Engineer: The target is an EthD family reductase from Mycobacteriales: MARALLLVESKPASPDLAEEYHRWHEQTHLPEMLDVEGFASARRWKAVDGDSFLTLYEIDTDVETARANLKAALASGRMSRPSAVHTEPPPAMRYFTPAS

The starting nanobody is: EVQLVESGGGLVQAGGSLRLSCAASGFTFSSYDMDWYRQAPGKQRVVVASIDTDGNPSYSNSVKGRFTISRDNAKNTVYLQMNSLKPEDTAVYYCAASTLVFLTLKIDYWGQGTQVTVSS

Predicted structure:
């Protein structure tokens, strides 16, 4: 049962990089994120309007723990850098907990 | 010149408490996430607590519930209150200032470290 969600909306850096963008997400990034303790599942969604994509992660710890685990993974160098993702502006990392 | 200077380390018996401080200068303190890392002998340096620019803390599982991180932007200082200390907490503790932009973490500045030793 999810205790929190992480929502990340992004888009390819350019149309020419769309294939690399999706490959990086599916083959590299999502597996790496799911190896971080607290990140239990991931699903990708396409915006109905516009050119963006949403990755939704279900988190099975509290947000404080999930943030700490992700920071530890980034600090240890075991996470690959984003590939082919639009950076102006960079995607936001938005955490949510149950409203009630 | 950027400086991060840790203080408050020392020798303490198991079950005891220590409060670490990290005084910062030479940069815009309020614009950085502040972190505490530790490195035990023979181990890699790992983050144990962080506090973002909005004051939201986060903790590793090993210290959650025992350690409390806080920041005082008026004094350019970050603190780590360490309670219920265990021998496993023995390490050099480092203060760090970092920035995180979409899964790219940069540790911009490191302190020199302060030793914490917890005897049984």
């Amino acid at each position: 049962m999810a205790r929190a969600l992480l929502l990340v909306e992004s888009k390819p850096a350019s149309p020419d990089l769309a294939e690399e963008y999706h490959r990086w997400h599916e083959q590299t990034h999502l597996p790496e994120m799911l190896d971080v303790e607290g990140f239990a599942s991931a699903r990708r969604w396409k915006a109905v309007d516009g050119d963006s994509f949403l990755t939704l992660y279900e988190i099975d710890t509290d947000v404080e723990t999930a943030r700490a685990n992700l920071k530890a993974a980034l600090a240890s160098g075991r996470m690959s850098r984003p590939s082919a993702v639009h950076t102006e502006p960079p995607p936001a990392m938005r955490y949510f907990t149950p409203a009630s | 010149e950027v400086q991060l200077v840790e203080s408050g380390g020392g020798l303490v018996q198991a079950g005891g408490s220590l409060r670490l401080s990290c005084a910062a200068s030479g940069f815009t303190f309020s614009s950085y996430d502040m972190d505490w890392y530790r490195q035990a002998p023979g181990k890699q340096r790992v983050v144990v607590a962080s506090i973002d620019t909005d004051g939201n803390p986060s903790y590793s599982n090993s210290v959650k519930g025992r350690f409390t991180i806080s920041r005082d932007n008026a004094k350019n200082t970050v603190y780590l209150q360490m309670n219920s200390l265990k021998p496993e907490d023995t390490a050099v503790y480092y203060c760090a200032a970092s920035t995180l932009v979409f899964l790219t973490l940069k540790i911009d500045y490191w302190g020199q470290g302060t030793q914490v030793t917890v005897s049984s």

Analyst: All structures and effects on binding here are computed estimates, untested by experiment.

Engineer: The first step is S to Q at position 50, in CDR2, where the serine only grazes the target's K71. Is that a gain or a loss for binding?

Analyst: A predicted loss, so the starting design remains the current lead. Q50 rests against target K71, binder V47 picks up target A75, and target L74 trades binder L105 for L103. The longer side chain may nudge the interface into a poorer fit.

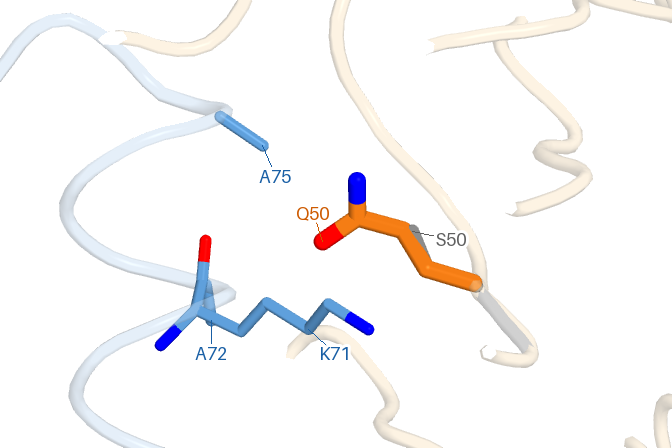
S to Q at position 50, with the old binder overlaid on the new pose, the old side chain gray, the new one orange, and target K71, A72 and A75 blue. Only one of the repeated predictions is pictured each time, with dashes for its possible hydrogen bonds; the text counts only contacts that most of the models share.

Engineer: In CDR1, D35 forms a salt bridge with target K71. Does D to E at position 35 compromise recognition?

Analyst: Yes, severely, according to the prediction. No reliable binding pose emerges. Glutamate keeps the charge but adds a methylene, so the bridge probably depends on exactly where the carboxylate sits.

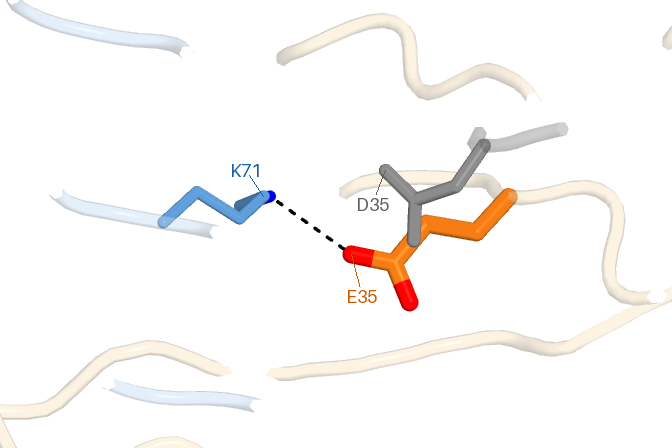
D to E at position 35, beside target K71.

Engineer: F102, in CDR3, lies against target V8, P82, V85, P91 and M93. Claim: F to L at position 102 makes a better binder. Agree or disagree?

Analyst: Disagree; it is expected to bind far worse, and its placement is uncertain. Leucine is still hydrophobic, but its branched shape may fit poorly where the flat ring lies.

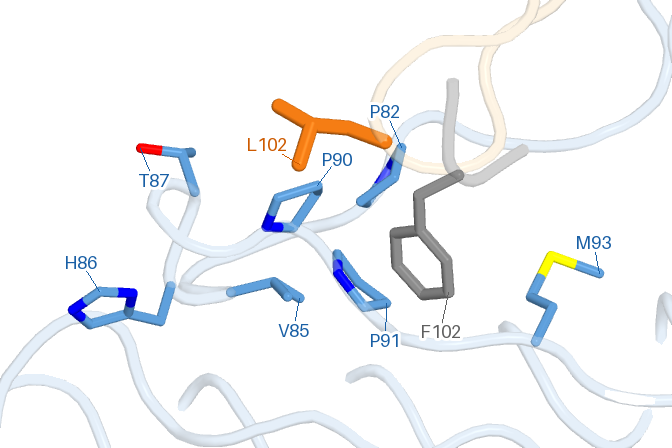
F to L at position 102, among target residues including P82, V85, P91 and M93.

Engineer: D52, in CDR2, has no steady contact with the target. Before I order D to Y at position 52, does it hurt binding?

Analyst: No, it is predicted to help, and this becomes the current lead. Y52 packs against target R67, binder D54 gains a salt bridge to that arginine, and binder F102 reaches target W24. Salt bridges from binder D33 to target K71 and from binder K64 to target D62 are lost. The ring plausibly holds R67 in position for D54, outweighing those losses.

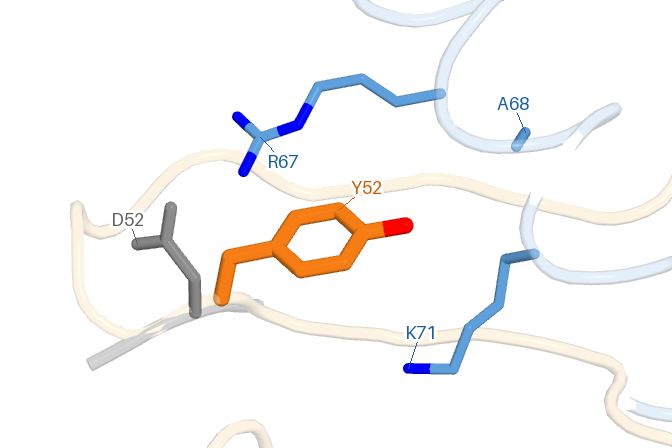
D to Y at position 52, with target R67, A68 and K71.

Engineer: V101, in CDR3, sits against target P90. Is V to E at position 101 a gain or a loss?

Analyst: A loss, as modelled. E101 finds no lasting partner. Proline offers a nonpolar ring, which likely suits valine better than a charged group that prefers water.

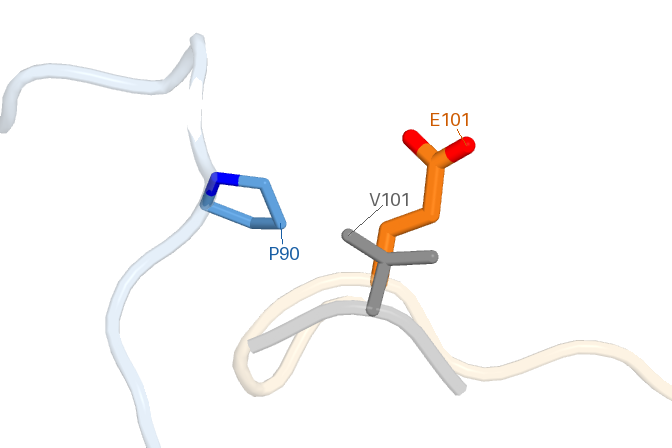
V to E at position 101, near target P90.

Engineer: Binder D33 now only brushes target K71. Does D to F at position 33 compromise recognition?

Analyst: Yes, predicted recognition falls sharply, with no dependable pose to inspect. The ring may crowd the site, or the missing negative charge may matter near the target's R67 and K71.

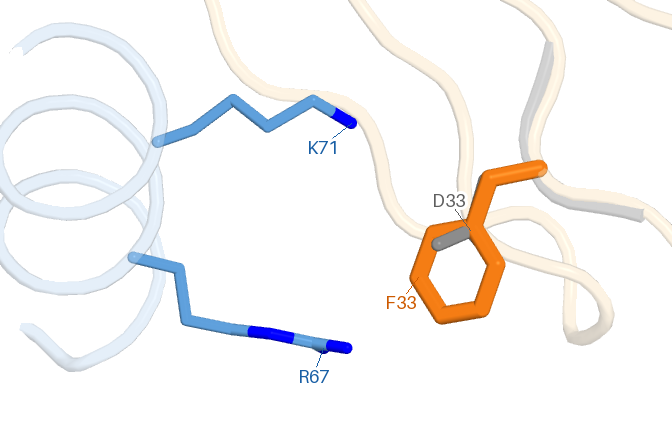
D to F at position 33, overlaid on the earlier pose with target R67 and K71.

Engineer: Asparagine is much closer in size to that aspartate by target K71. Claim: D to N at position 33 beats the current lead. Agree?

Analyst: Disagree; computed binding is far worse, and the complex has no well-defined arrangement. Since the shape hardly changes, this points toward charge, which can attract a lysine even without a steady salt bridge.

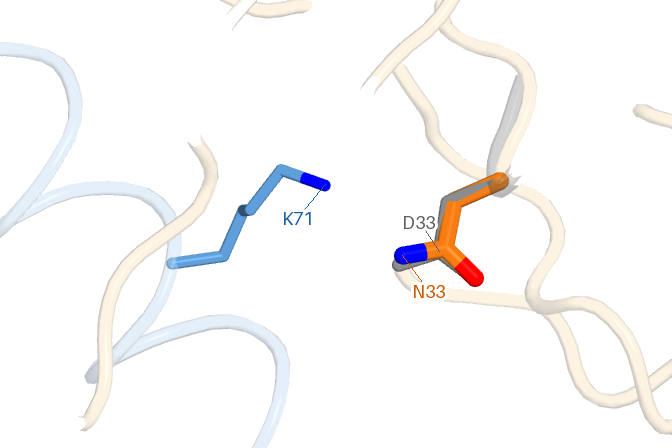
D to N at position 33, overlaid on the earlier pose with target K71.

Engineer: Binder D54 has its salt bridge to target R67. Before D to L at position 54 goes on the order sheet, does it hurt?

Analyst: Yes, binding is expected to suffer badly. The nanobody cannot be placed with confidence. Leucine has no way to pair with the arginine's charge, which is the likely cost.

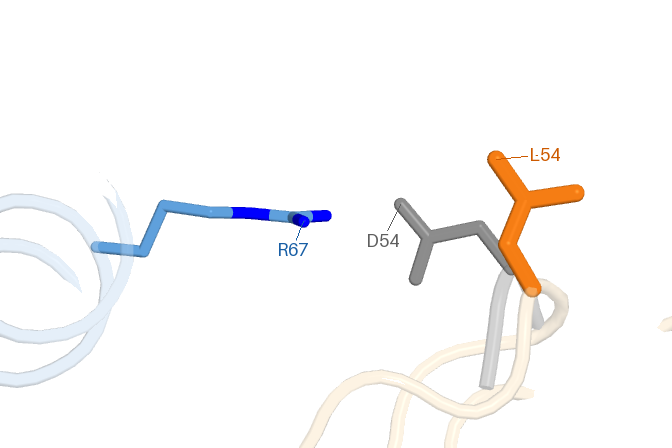
D to L at position 54, overlaid on the earlier pose with target R67.

Engineer: Binder S50 still only skims target K71. With Y52 now present, is S to Q at position 50 a gain or a loss?

Analyst: A large predicted loss, this time without a trustworthy pose. Glutamine fares poorly in both backgrounds, suggesting there is little room beside the lysine.

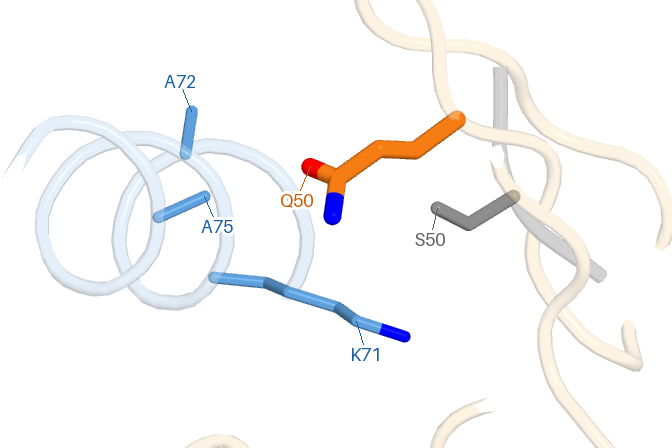
S to Q at position 50, with target K71, A72 and A75.

Engineer: Does S to R at position 50, replacing that same light touch on target K71, compromise recognition?

Analyst: Yes, heavily in the model, and no clear pose results. Arginine probably adds charge repulsion to the crowding. The current lead keeps S50.

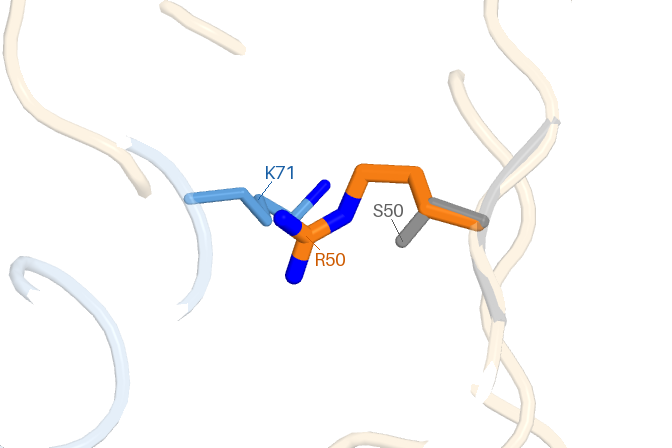
S to R at position 50, overlaid on the earlier pose with target K71.

Engineer: Claim: D to A at position 33, trimming the aspartate at the edge of target K71, gives a better binder. Agree or disagree?

Analyst: Disagree; it is predicted to bind far worse, with its position unresolved. Large, similar-sized and small neutral replacements all lose heavily, so the carboxylate itself seems to matter.

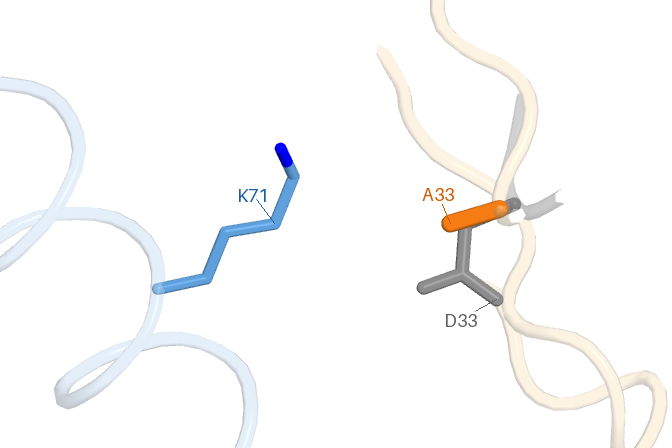
D to A at position 33, beside target K71.

Engineer: Binder Y52 leans on target R67. Before I order Y to A at position 52, does it hurt binding?

Analyst: Yes, modelled binding suffers. A52 makes no stable contact, binder D54 loses its bridge to target R67, and binder F102 leaves target W24. The contacts that arrive with tyrosine depart with it, supporting the idea that the ring organizes this patch.

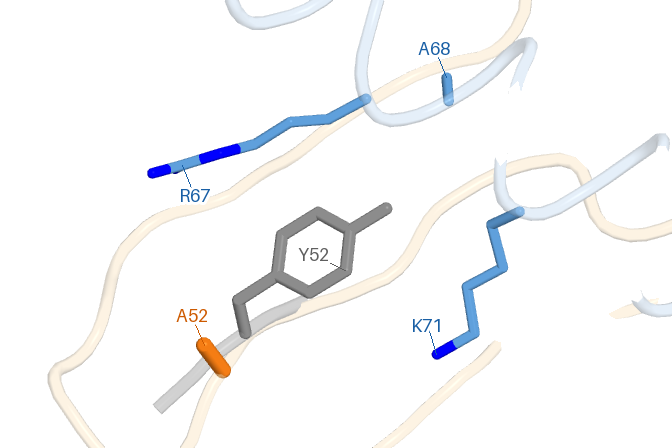
Y to A at position 52, with target R67, A68 and K71.

Engineer: L105, in CDR3, nestles against K71, L74 and A75 on a target helix. Is L to T at position 105 a gain or a loss?

Analyst: A heavy loss, by prediction, leaving no convincing pose. Threonine is shorter and more polar, so it probably cannot cover that surface, which includes the lysine's hydrocarbon stem.

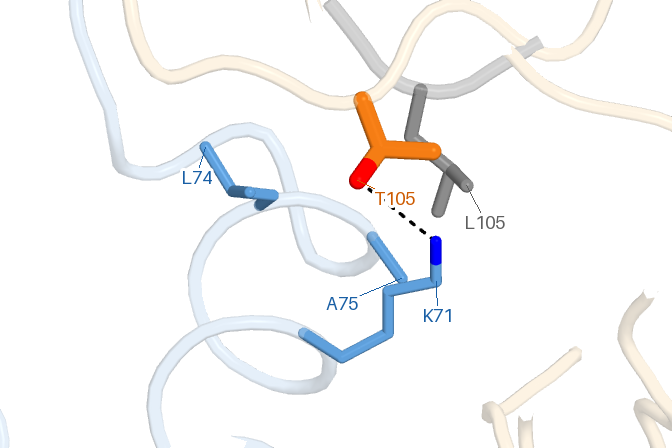
L to T at position 105, with target K71, L74 and A75.

Engineer: S58, in CDR2, lies against target A68. Does S to H at position 58 compromise recognition?

Analyst: Yes, recognition is expected to be much poorer. There is no reliable complex to read contacts from, but serine touching alanine implies a close approach that may not admit a ring.

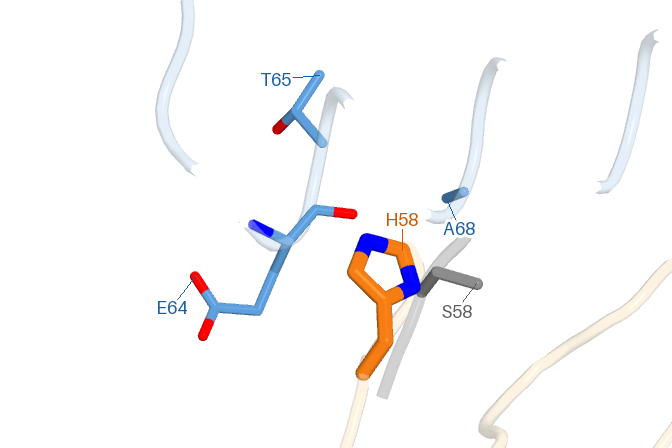
S to H at position 58, with target E64, T65 and A68.

Engineer: Binder F102 now contacts target V8, W24, P82, V85 and P91. Claim: F to G at position 102 improves on the current lead. Agree or disagree?

Analyst: Agree, it is predicted to bind better, so G102 joins Y52 in the current lead. Glycine only grazes target P91 and M93, but binder L100 now meets target M93, binder V47 meets target K71, and binder S58 meets target E64.

Smaller size alone cannot explain this, given how poorly leucine fares. Glycine may allow a backbone turn that seats the loop better, though the contacts do not establish that.

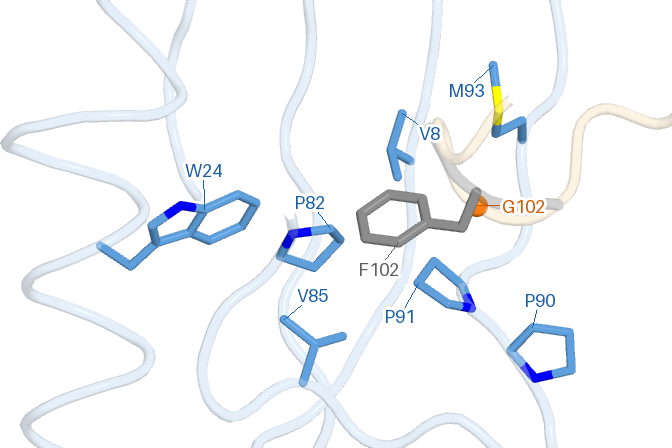
F to G at position 102, among target residues including V8, W24, P82, P91 and M93.

Engineer: Nearby in CDR3, T104 makes only faint contact with target P82. Before I order T to V at position 104, does it hurt?

Analyst: No, it helps computed binding, and the current lead takes it on. V104 packs against the proline, and binder S50 gains a hydrogen bond to target K71. Swapping a hydroxyl for a methyl keeps the branched shape while presumably matching the nonpolar ring better.

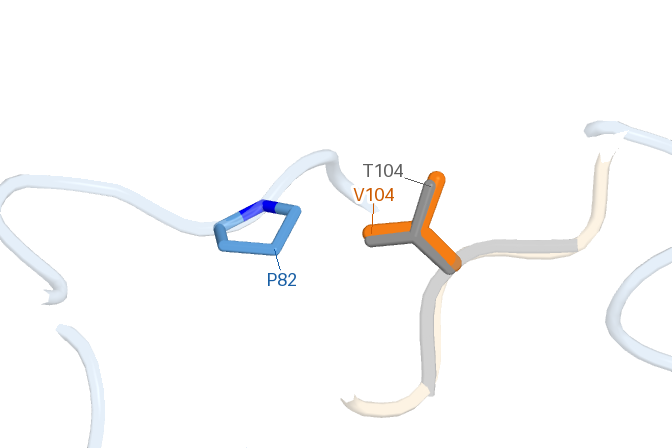
T to V at position 104, beside target P82.

Engineer: K106, also in CDR3, has no consistent partner on the target. Is K to N at position 106 a gain or a loss?

Analyst: Seemingly neither; the prediction is a wash. N106 has no steady partner either, which probably explains why. The current lead keeps K106.

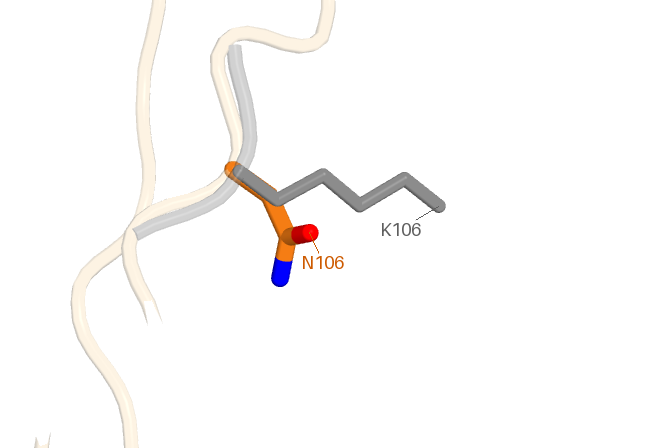
K to N at position 106, with no target residue close enough to draw.

Engineer: Which design comes out best overall?

Analyst: The one carrying D to Y at position 52, F to G at position 102 and T to V at position 104. It has a confidently modelled interface and is predicted to bind far better than the start.

Its sequence is: EVQLVESGGGLVQAGGSLRLSCAASGFTFSSYDMDWYRQAPGKQRVVVASIYTDGNPSYSNSVKGRFTISRDNAKNTVYLQMNSLKPEDTAVYYCAASTLVGLVLKIDYWGQGTQVTVSS

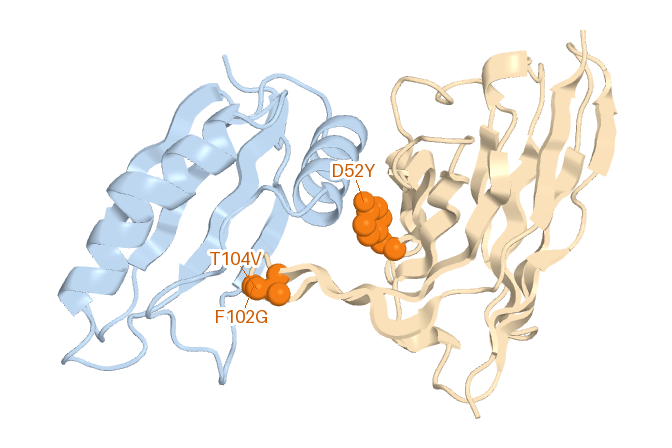
The final complex, with the target pale blue, the binder pale orange and side chains that differ from the start as orange spheres.

Engineer: What does this target want from a binder?

Analyst: Around the target's helical R67 and K71, the predictions favor well-placed acids. Binder D35 pairs with the lysine, D54 pairs with the arginine, and D33 seems to contribute despite little direct contact. They also favor tyrosine at binder position 52 against the arginine, and small serines at 50 and 58. The framework contributes too, although no edit tests it: binder Y37 touches target A75, binder V47 touches target K71 and A72, and binder K64 engages target E64 and T65.

In CDR3, they favor nonpolar side chains around a glycine at 102. Binder V101 and V104 cover target P90 and P82, respectively. Binder L100 meets target L74 and M93, binder L103 reaches target V8, M33, L70 and M93, and binder L105 lies along target K71, L74 and A75.

The predictions argue against removing the binder's charge at 33 or 54, lengthening the acid at 35, adding bulk at 50 or 58, trimming the ring at 52, putting leucine at 102, or making 101 or 105 polar.